A two-helix minibinder against a Spirochaetota SLH domain-containing protein

The starting design was a 69-residue minibinder that rested two helices against its target, an SLH domain-containing protein from Spirochaetota. The structures and outcomes described here were all computed rather than measured, so every effect on binding should be read as a prediction.

Target sequence: MKKLTVILLLSGFSAVLWGQSNVFLDSFLEKDSADTGTSLLLLAQSLEELPLDAAPEDGYNWALEQDFAKYVETKSVDEPISLGLYYLALLKSYGVKGGLWFNWIGTPRQAVNEAAYMGYLDPSSLFYTRTMTPEEVLSAISYISADNYGGRK

Starting binder sequence: SEEEERRIRAARRRAAEEELRRLEEIIEELARALAESSSPEERERIEEALRAYLHQAMLTRIEILALAQ

This is the structural model for those sequences.
């Protein structure tokens, strides 16, 4: 795995980078829907697979290198992400690093069913082709990352 | 009860906000140390630490935003 270790060495870039990330997250939350590229970018960043200065196209391209790529390549970077695609990407990416239960989950519909079983989703919202809100994208990352990178009180 | 759960969420949000402030101070200090470093080996170590703390800060910020929803 190639590390994305080359970060600009100037001290001011780290403070600017953090500030831009905060503005980026706030801007994302203002939108009516979560775009595919940003959703996959945030997922990859939560796993330390992409740096904070990566763009939505980088998130999209990262996803094209994963074992769920065939469901990504039919989507544009800018279109709203479906519930099924997002949870497939989320569960496989975190499950591959932490467990094997998600290896038998190969489709967007199966991913939504598993997410509901795990308690991520209200049973009334299991239509796997519906689009997601930015809040839903962030909440799923918060929930799964707390299990895998440390919980807080 | 619903009130106890709200109290727990509020406490978790406040703790995450305190952690984020701590992480931001660490990031600022490391950024300053990077600017002052002339050793390639020391610079590499500082950059690696910055990457780790920036990642942790991002996750903490996401948690704060999720708890506000």
């Amino acid at each position: 795995m190639k590390k994305l270790t080359v970060i600009l060495l100037l001290s001011g870039f780290s403070a600017v980078l953090w500030g831009q990330s905060n503005v980026f997250l706030d801007s994302f939350l203002e939108k009516d829907s979560a775009d595919t590229g940003t959703s996959l970018l945030l997922l990859a960043q939560s796993l330390e697979e992409l740096p904070l200065d990566a763009a939505p196209e980088d998130g999209y391209n990262w996803a094209l290198e994963q074992d769920f790529a065939k469901y990504v390549e039919t989507k544009s970077v800018d279109e709203p992400i479906s519930l099924g695609l997002y949870y497939l990407a989320l569960l496989k990416s975190y499950g591959v690093k932490g467990g094997l239960w998600f290896n038998w989950i190969g489709t967007p519909r199966q991913a939504v069913n598993e997410a509901a079983y795990m308690g991520y989703l209200d049973p009334s919202s299991l239509f796997y082709t519906r689009t997601m809100t930015p809040e839903e994208v962030l909440s799923a990352i918060s929930y799964i990352s707390a299990d895998n990178y440390g919980g807080r009180k | 009860s619903e009130e106890e759960e709200r109290r727990i969420r509020a406490a978790r949000r406040r703790a995450a906000e305190e952690e984020l402030r701590r992480l931001e101070e660490i990031i600022e200090e490391l950024a300053r140390a990077l600017a002052e470093s002339s050793s390639p080996e020391e610079r590499e170590r500082i950059e690696e630490a910055l990457r780790a703390y920036l990642h942790q800060a991002m996750l903490t910020r996401i948690e704060i935003l999720a708890l506000a929803q």

The binder's second helix supplied most of the interface. Its I62 and L65 covered a hydrophobic patch formed by target L25, L29, L138 and I141, while its H55, M58 and L59 gathered around target S46. Binder R61 formed a salt bridge with target D26, and binder L50 lay against target S14. The two helices met around target W18, which touched binder L20 and E24 from the first and L54, A57 and R61 from the second. Each step mutated the best binder so far, called the current lead, and was compared with it.

Step 1 combined Q56K and R61K in the second helix, and predicted affinity rose. Binder K61 kept the arginine's salt bridge to target D26, its hydrogen bond to N22 and its packing against W18, and also reached target L25. Binder Q56 had only grazed target R152, and K56 found no lasting partner. Lysine may suit position 61 by laying its carbon chain against leucine while offering its charge to aspartate, but the mutations were not tested separately. Both were carried forward.

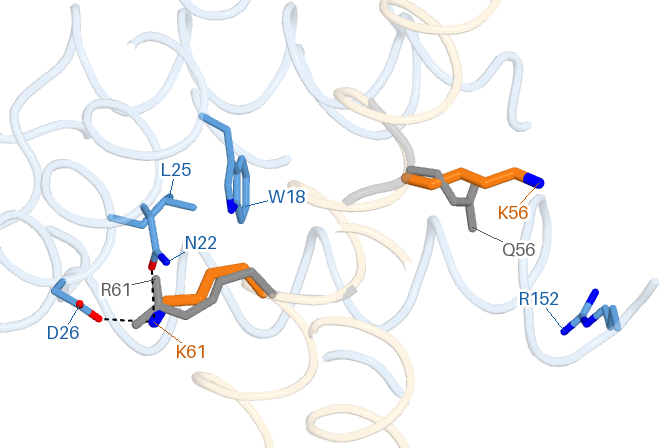
R61K and Q56K with target W18, N22, L25, D26 and R152, showing old side chains in gray, new ones in orange and target residues in blue. The close-ups each come from a single predicted structure, whose polar contacts are dashed; the text counts only contacts that most of the models share.

Step 2 introduced L50H and L59Q, and the variant was predicted to bind much more weakly. Binder H50 hydrogen-bonded to target S14, where leucine had packed. Binder Q59 bonded to the backbone of target S46 but gave up the leucine's packing against S46, S145 and Y149. Polar groups must shed water to enter an interface, so the new bonds may have been poor compensation for the lost packing.

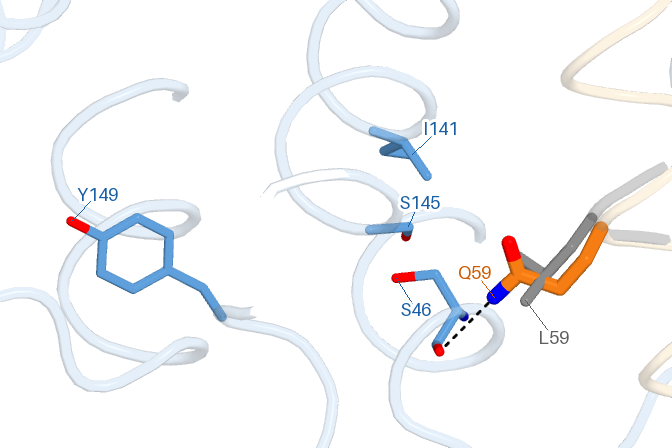
L59Q beside target S46, I141, S145 and Y149.

With H55D and M58H in step 3, the design ranked far lower than the current lead. Binder H55 had bonded to the backbone of target S46 and touched E48 and Y149, whereas D55 turned to target L52. Binder H58 made hydrogen bonds to target S21 and Q45 but lacked the methionine's contact with L42. The whole binder shifted, and its E24 lost the hydrogen bond to target W18. The new polar contacts apparently came at the expense of the wider fit.

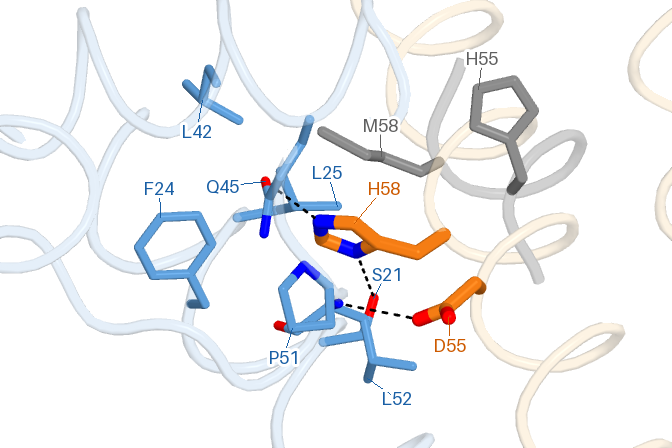
M58H and H55D among target S21, L25, L42, Q45 and L52.

Step 4 tested L54I alone, and predicted affinity fell. The isoleucine still touched target W18 and L52 and added S14, while binder L59 lost contact with target S145. Isoleucine branches closer to the backbone than leucine and is somewhat less favorable in a helix, which may have mattered more than the extra contact.

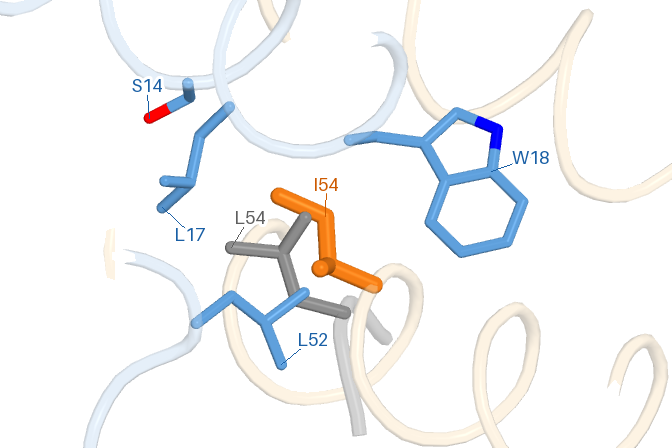
L54I with target S14, L17, W18 and L52.

Step 5 placed A31D in the first helix, and the design was predicted to bind more tightly. Alanine had simply rested against target S11. Aspartate instead packed against target G12 and S14 and formed hydrogen bonds to the S14 side chain and the backbone of S14 and A15. Binder I27 also gained contact with target S14. These target residues lie where a loop enters a helix, and the exposed backbone NH groups of a first helical turn are natural partners for a carboxylate. Such capping probably explains the gain, and A31D joined the current lead.

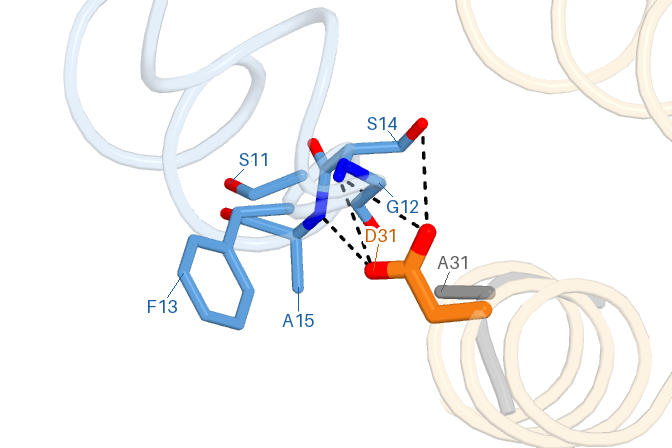
A31D alongside target S11, G12, F13, S14 and A15.

L20R, the mutation in step 6, was predicted to be harmful. Arginine touched target W18 from the first helix, as leucine had. Farther away, binder H55 gained a hydrogen bond to target E48 and lost its packing against Y149. The contacts gave no clear cause, although a compact nonpolar side chain may be a better neighbor for this tryptophan than a long, charged one.

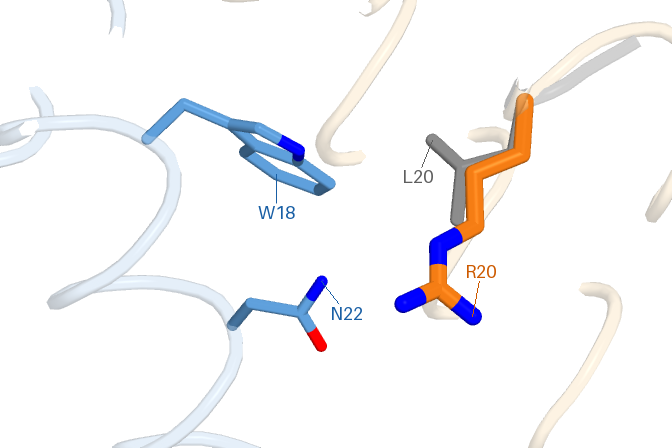
L20R near target W18 and N22.

Step 7 made L50H on its own, and the variant ranked lower. Histidine retained packing against target S14 and added a hydrogen bond to it, so the cost may have come from partly burying a polar ring. The decline was smaller than in step 2, suggesting that L59Q had added to the damage there.

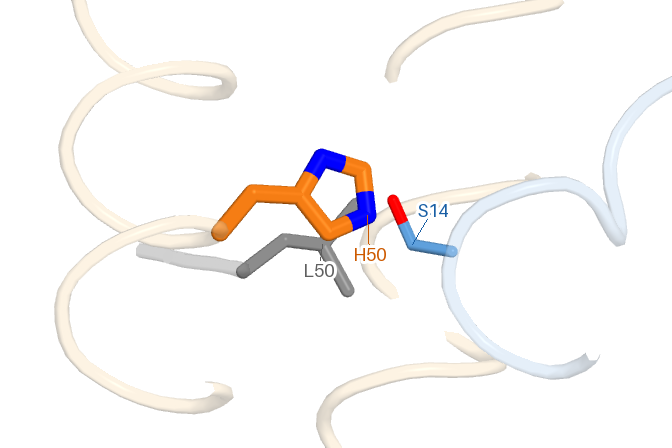
L50H next to target S14.

In step 8, L65M near the end of the second helix lowered predicted affinity. Methionine met the same target leucines, L25, L29 and L138, so the contacts did not explain the result. One possibility is that its more flexible chain cost more to hold in place without covering the patch any better.

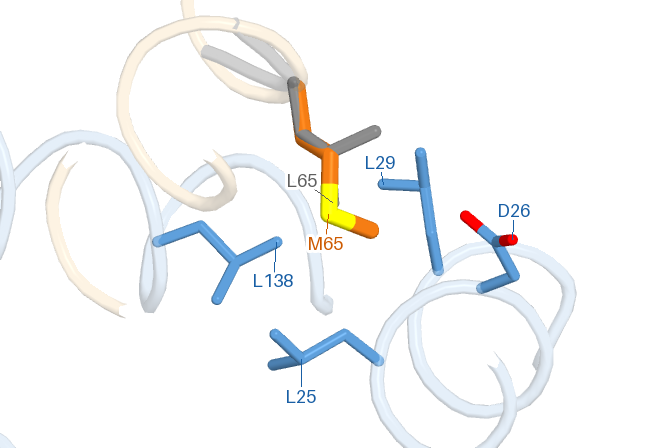
L65M facing target L25, D26, L29 and L138.

Step 9 paired E28F with M58Y, and predicted affinity was essentially unchanged. Binder E28 had only brushed target A15, and F28 made no consistent contact. Binder Y58 preserved packing against target L42, Q45 and L52, extended it to L25 and S46, and hydrogen-bonded to Q45 and the L42 backbone. Meanwhile, binder H55 lost its packing against target S46 and Y149. There seemed to be room for a large ring at position 58, with gains perhaps offset by its neighbor's losses. Neither mutation was kept.

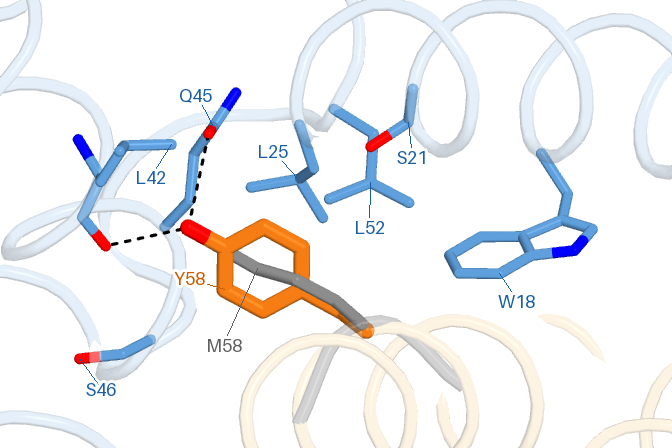
M58Y surrounded by target L25, L42, Q45, S46 and L52.

Step 10 brought together L54F and L59R, and the design ranked far lower. The original leucines had packed against target W18 and L52 from position 54 and against target S46 and S145 from position 59. The variant could not be placed reliably on the target, leaving its contacts unknown. Extra bulk beside the tryptophan or a charge in place of nonpolar packing could each have contributed.

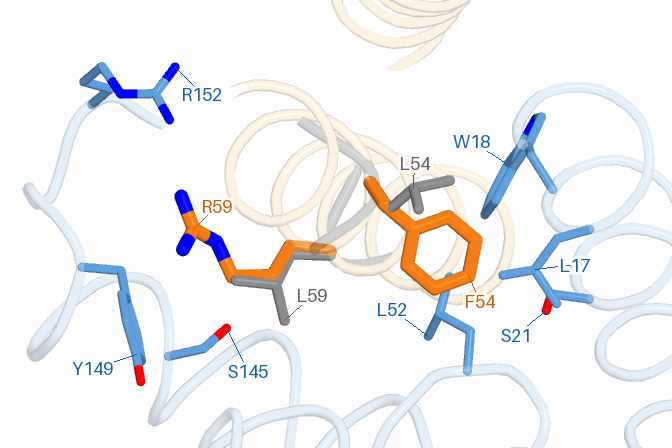
L54F and L59R, overlaid on the earlier design's pose, with target W18, L52, S145 and Y149.

After A16Y and L59Y in step 11, predicted affinity fell sharply. Binder position 16 had no stable contact with either side chain. Binder Y59 kept the leucine's contact with target S145 but lost S46. Although binder E63 gained a hydrogen bond to target S142, binder I62 lost contact with that serine and binder H55 with target Y149. The ring at 59 may have unsettled its neighbors, though an effect of A16Y on the binder itself could not be excluded.

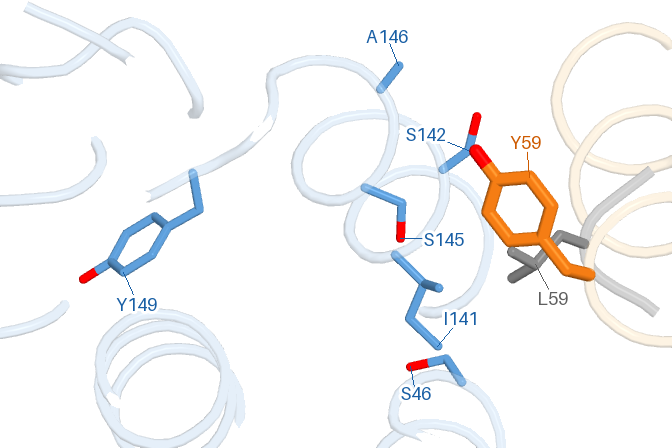
L59Y with target S46, S142, S145 and Y149.

Step 12 combined D31T and L50Q, a pair predicted to be harmful. Threonine only skimmed target S14 and A15, without the aspartate's hydrogen bonds. Glutamine replaced the leucine's packing against target S14 with a hydrogen bond. Both the loss of the proposed helix cap and the added polarity at binder position 50 were plausible causes.

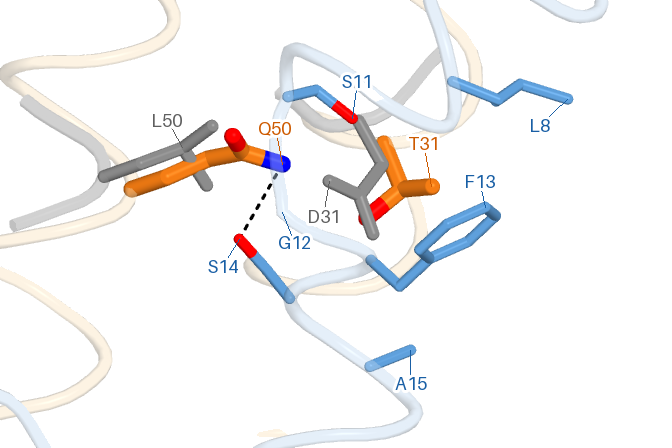
D31T and L50Q around target G12, F13, S14 and A15.

The step 13 variant, carrying E19D and A57V, was predicted to bind far more weakly. Binder E19 had made only glancing contact with target R152 and K153, and D19 had no regular partner. Binder V57 touched target W18 as alanine had, but that tryptophan lost its packing with binder L20 and its hydrogen bond with binder E24. Binder I27 also parted from target S14. The branched valine may have crowded the tryptophan site and displaced the first helix, although it was never tested alone.

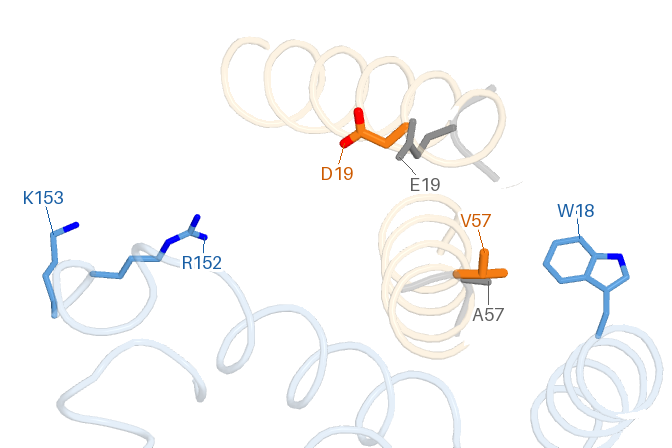
A57V and E19D with target W18, R152 and K153.

Step 14 tested D31H, and predicted affinity dropped. Histidine still lay against target S14 but made none of the aspartate's hydrogen bonds, and binder I27 lost contact with target S14 and A15. This single mutation strengthened the inference that a small, charged hydrogen-bond acceptor suited the start of the target helix.

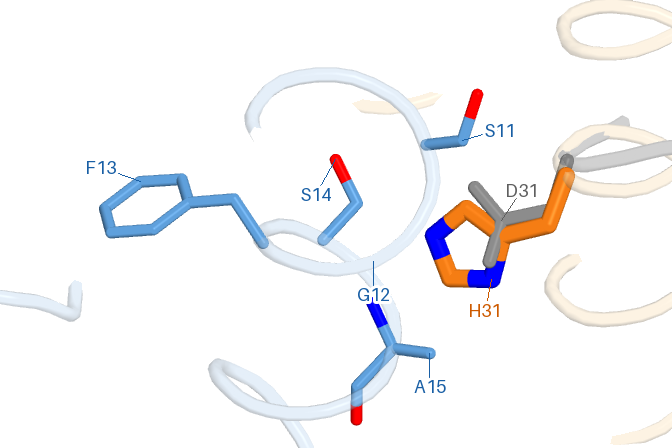
D31H beside target S11, G12, F13, S14 and A15.

In step 15, E19T together with L54I ranked lower than the current lead. Binder T19 lacked the glutamate's marginal contacts with target R152 and K153. Binder I54 touched target S14 and L52 but this time lost W18, and binder H55 traded packing against target Y149 for a hydrogen bond to E48. The outcome agreed with step 4, so the isoleucine may have been enough to account for it.

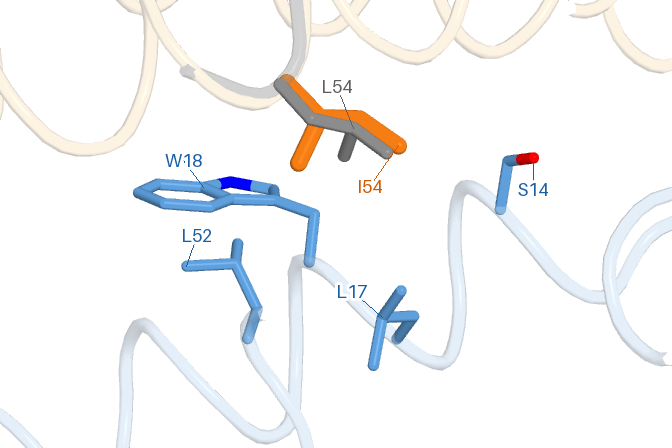
L54I among target S14, L17, W18 and L52.

Step 16 introduced R12K and E63P, which together were predicted to be very harmful. Binder position 12 had no settled contact before or after, and position 63 remained at the fringe of target S142. Yet the binder moved, bringing its E47, L50 and R51 against target F13 and taking its E24 away from target W18. Proline lacks the backbone NH needed for helical hydrogen bonding, so distortion of the second helix was a likely cause.

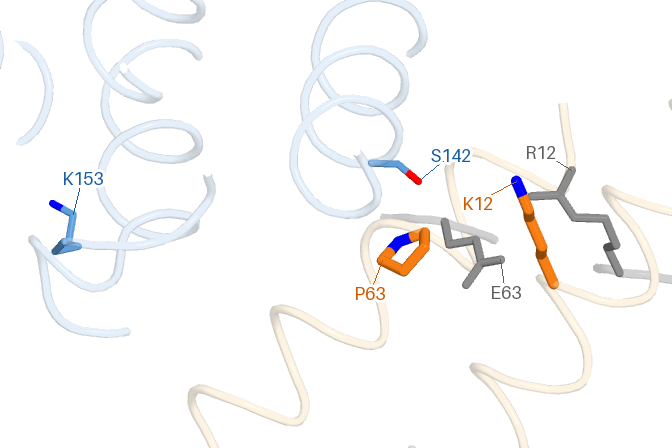
E63P and R12K with target S142 and K153.

Step 17 paired D31M with I62L, and the design ranked far lower. No dependable arrangement of the complex emerged, so the new contacts could not be read. Methionine could not reproduce the aspartate's hydrogen bonds to target S14 and A15, and leucine may have fitted poorly where isoleucine had met target L25, L138, I141 and S142. The share of each mutation remained unknown.

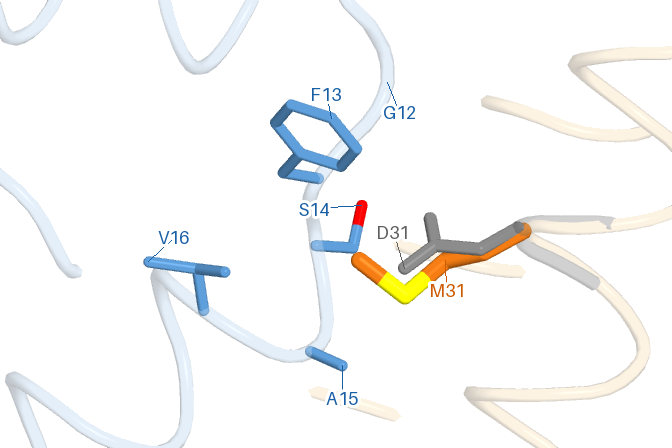
D31M, overlaid on the earlier design's pose, with target G12, F13, S14, A15 and V16.

The best design overall was the lead established in step 5, carrying A31D, Q56K and R61K. It ranked higher than the starting design, and its interface was modeled with confidence.

Final binder sequence: SEEEERRIRAARRRAAEEELRRLEEIIEELDRALAESSSPEERERIEEALRAYLHKAMLTKIEILALAQ

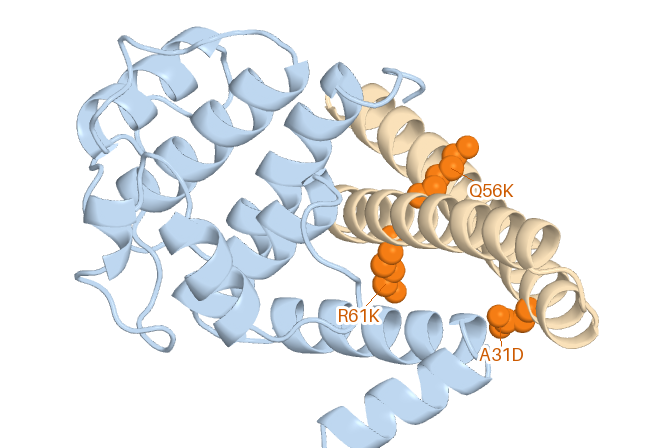
The final complex, with the target in pale blue, the binder in pale orange and the side chains changed by A31D, Q56K and R61K as orange spheres.

Against this target, the predictions favored a largely nonpolar interface with a few well-placed polar groups. Target W18 was best accommodated by binder leucines at 20 and 54, a small alanine at 57 and a hydrogen-bonding glutamate at 24. Binder I62 and L65 covered the patch around target L25 and L138, while binder H55, M58 and L59 held the region around target Q45 and S46, with tyrosine apparently tolerated at 58. Aspartate was the preferred residue of those tried at binder position 31, where it bonded to the start of a target helix. Lysine at 61, introduced together with K56, supplied the positive charge opposite target D26.

The predictions argued against polar replacements for the binder's leucines at 20 and 50, and even against the conservative mutations L54I and L65M. On the less direct evidence of paired mutations, they also discouraged replacing L59, enlarging A57, combining H55D with M58H or putting proline in the second helix. They favored new hydrogen bonds where the surrounding packing was preserved.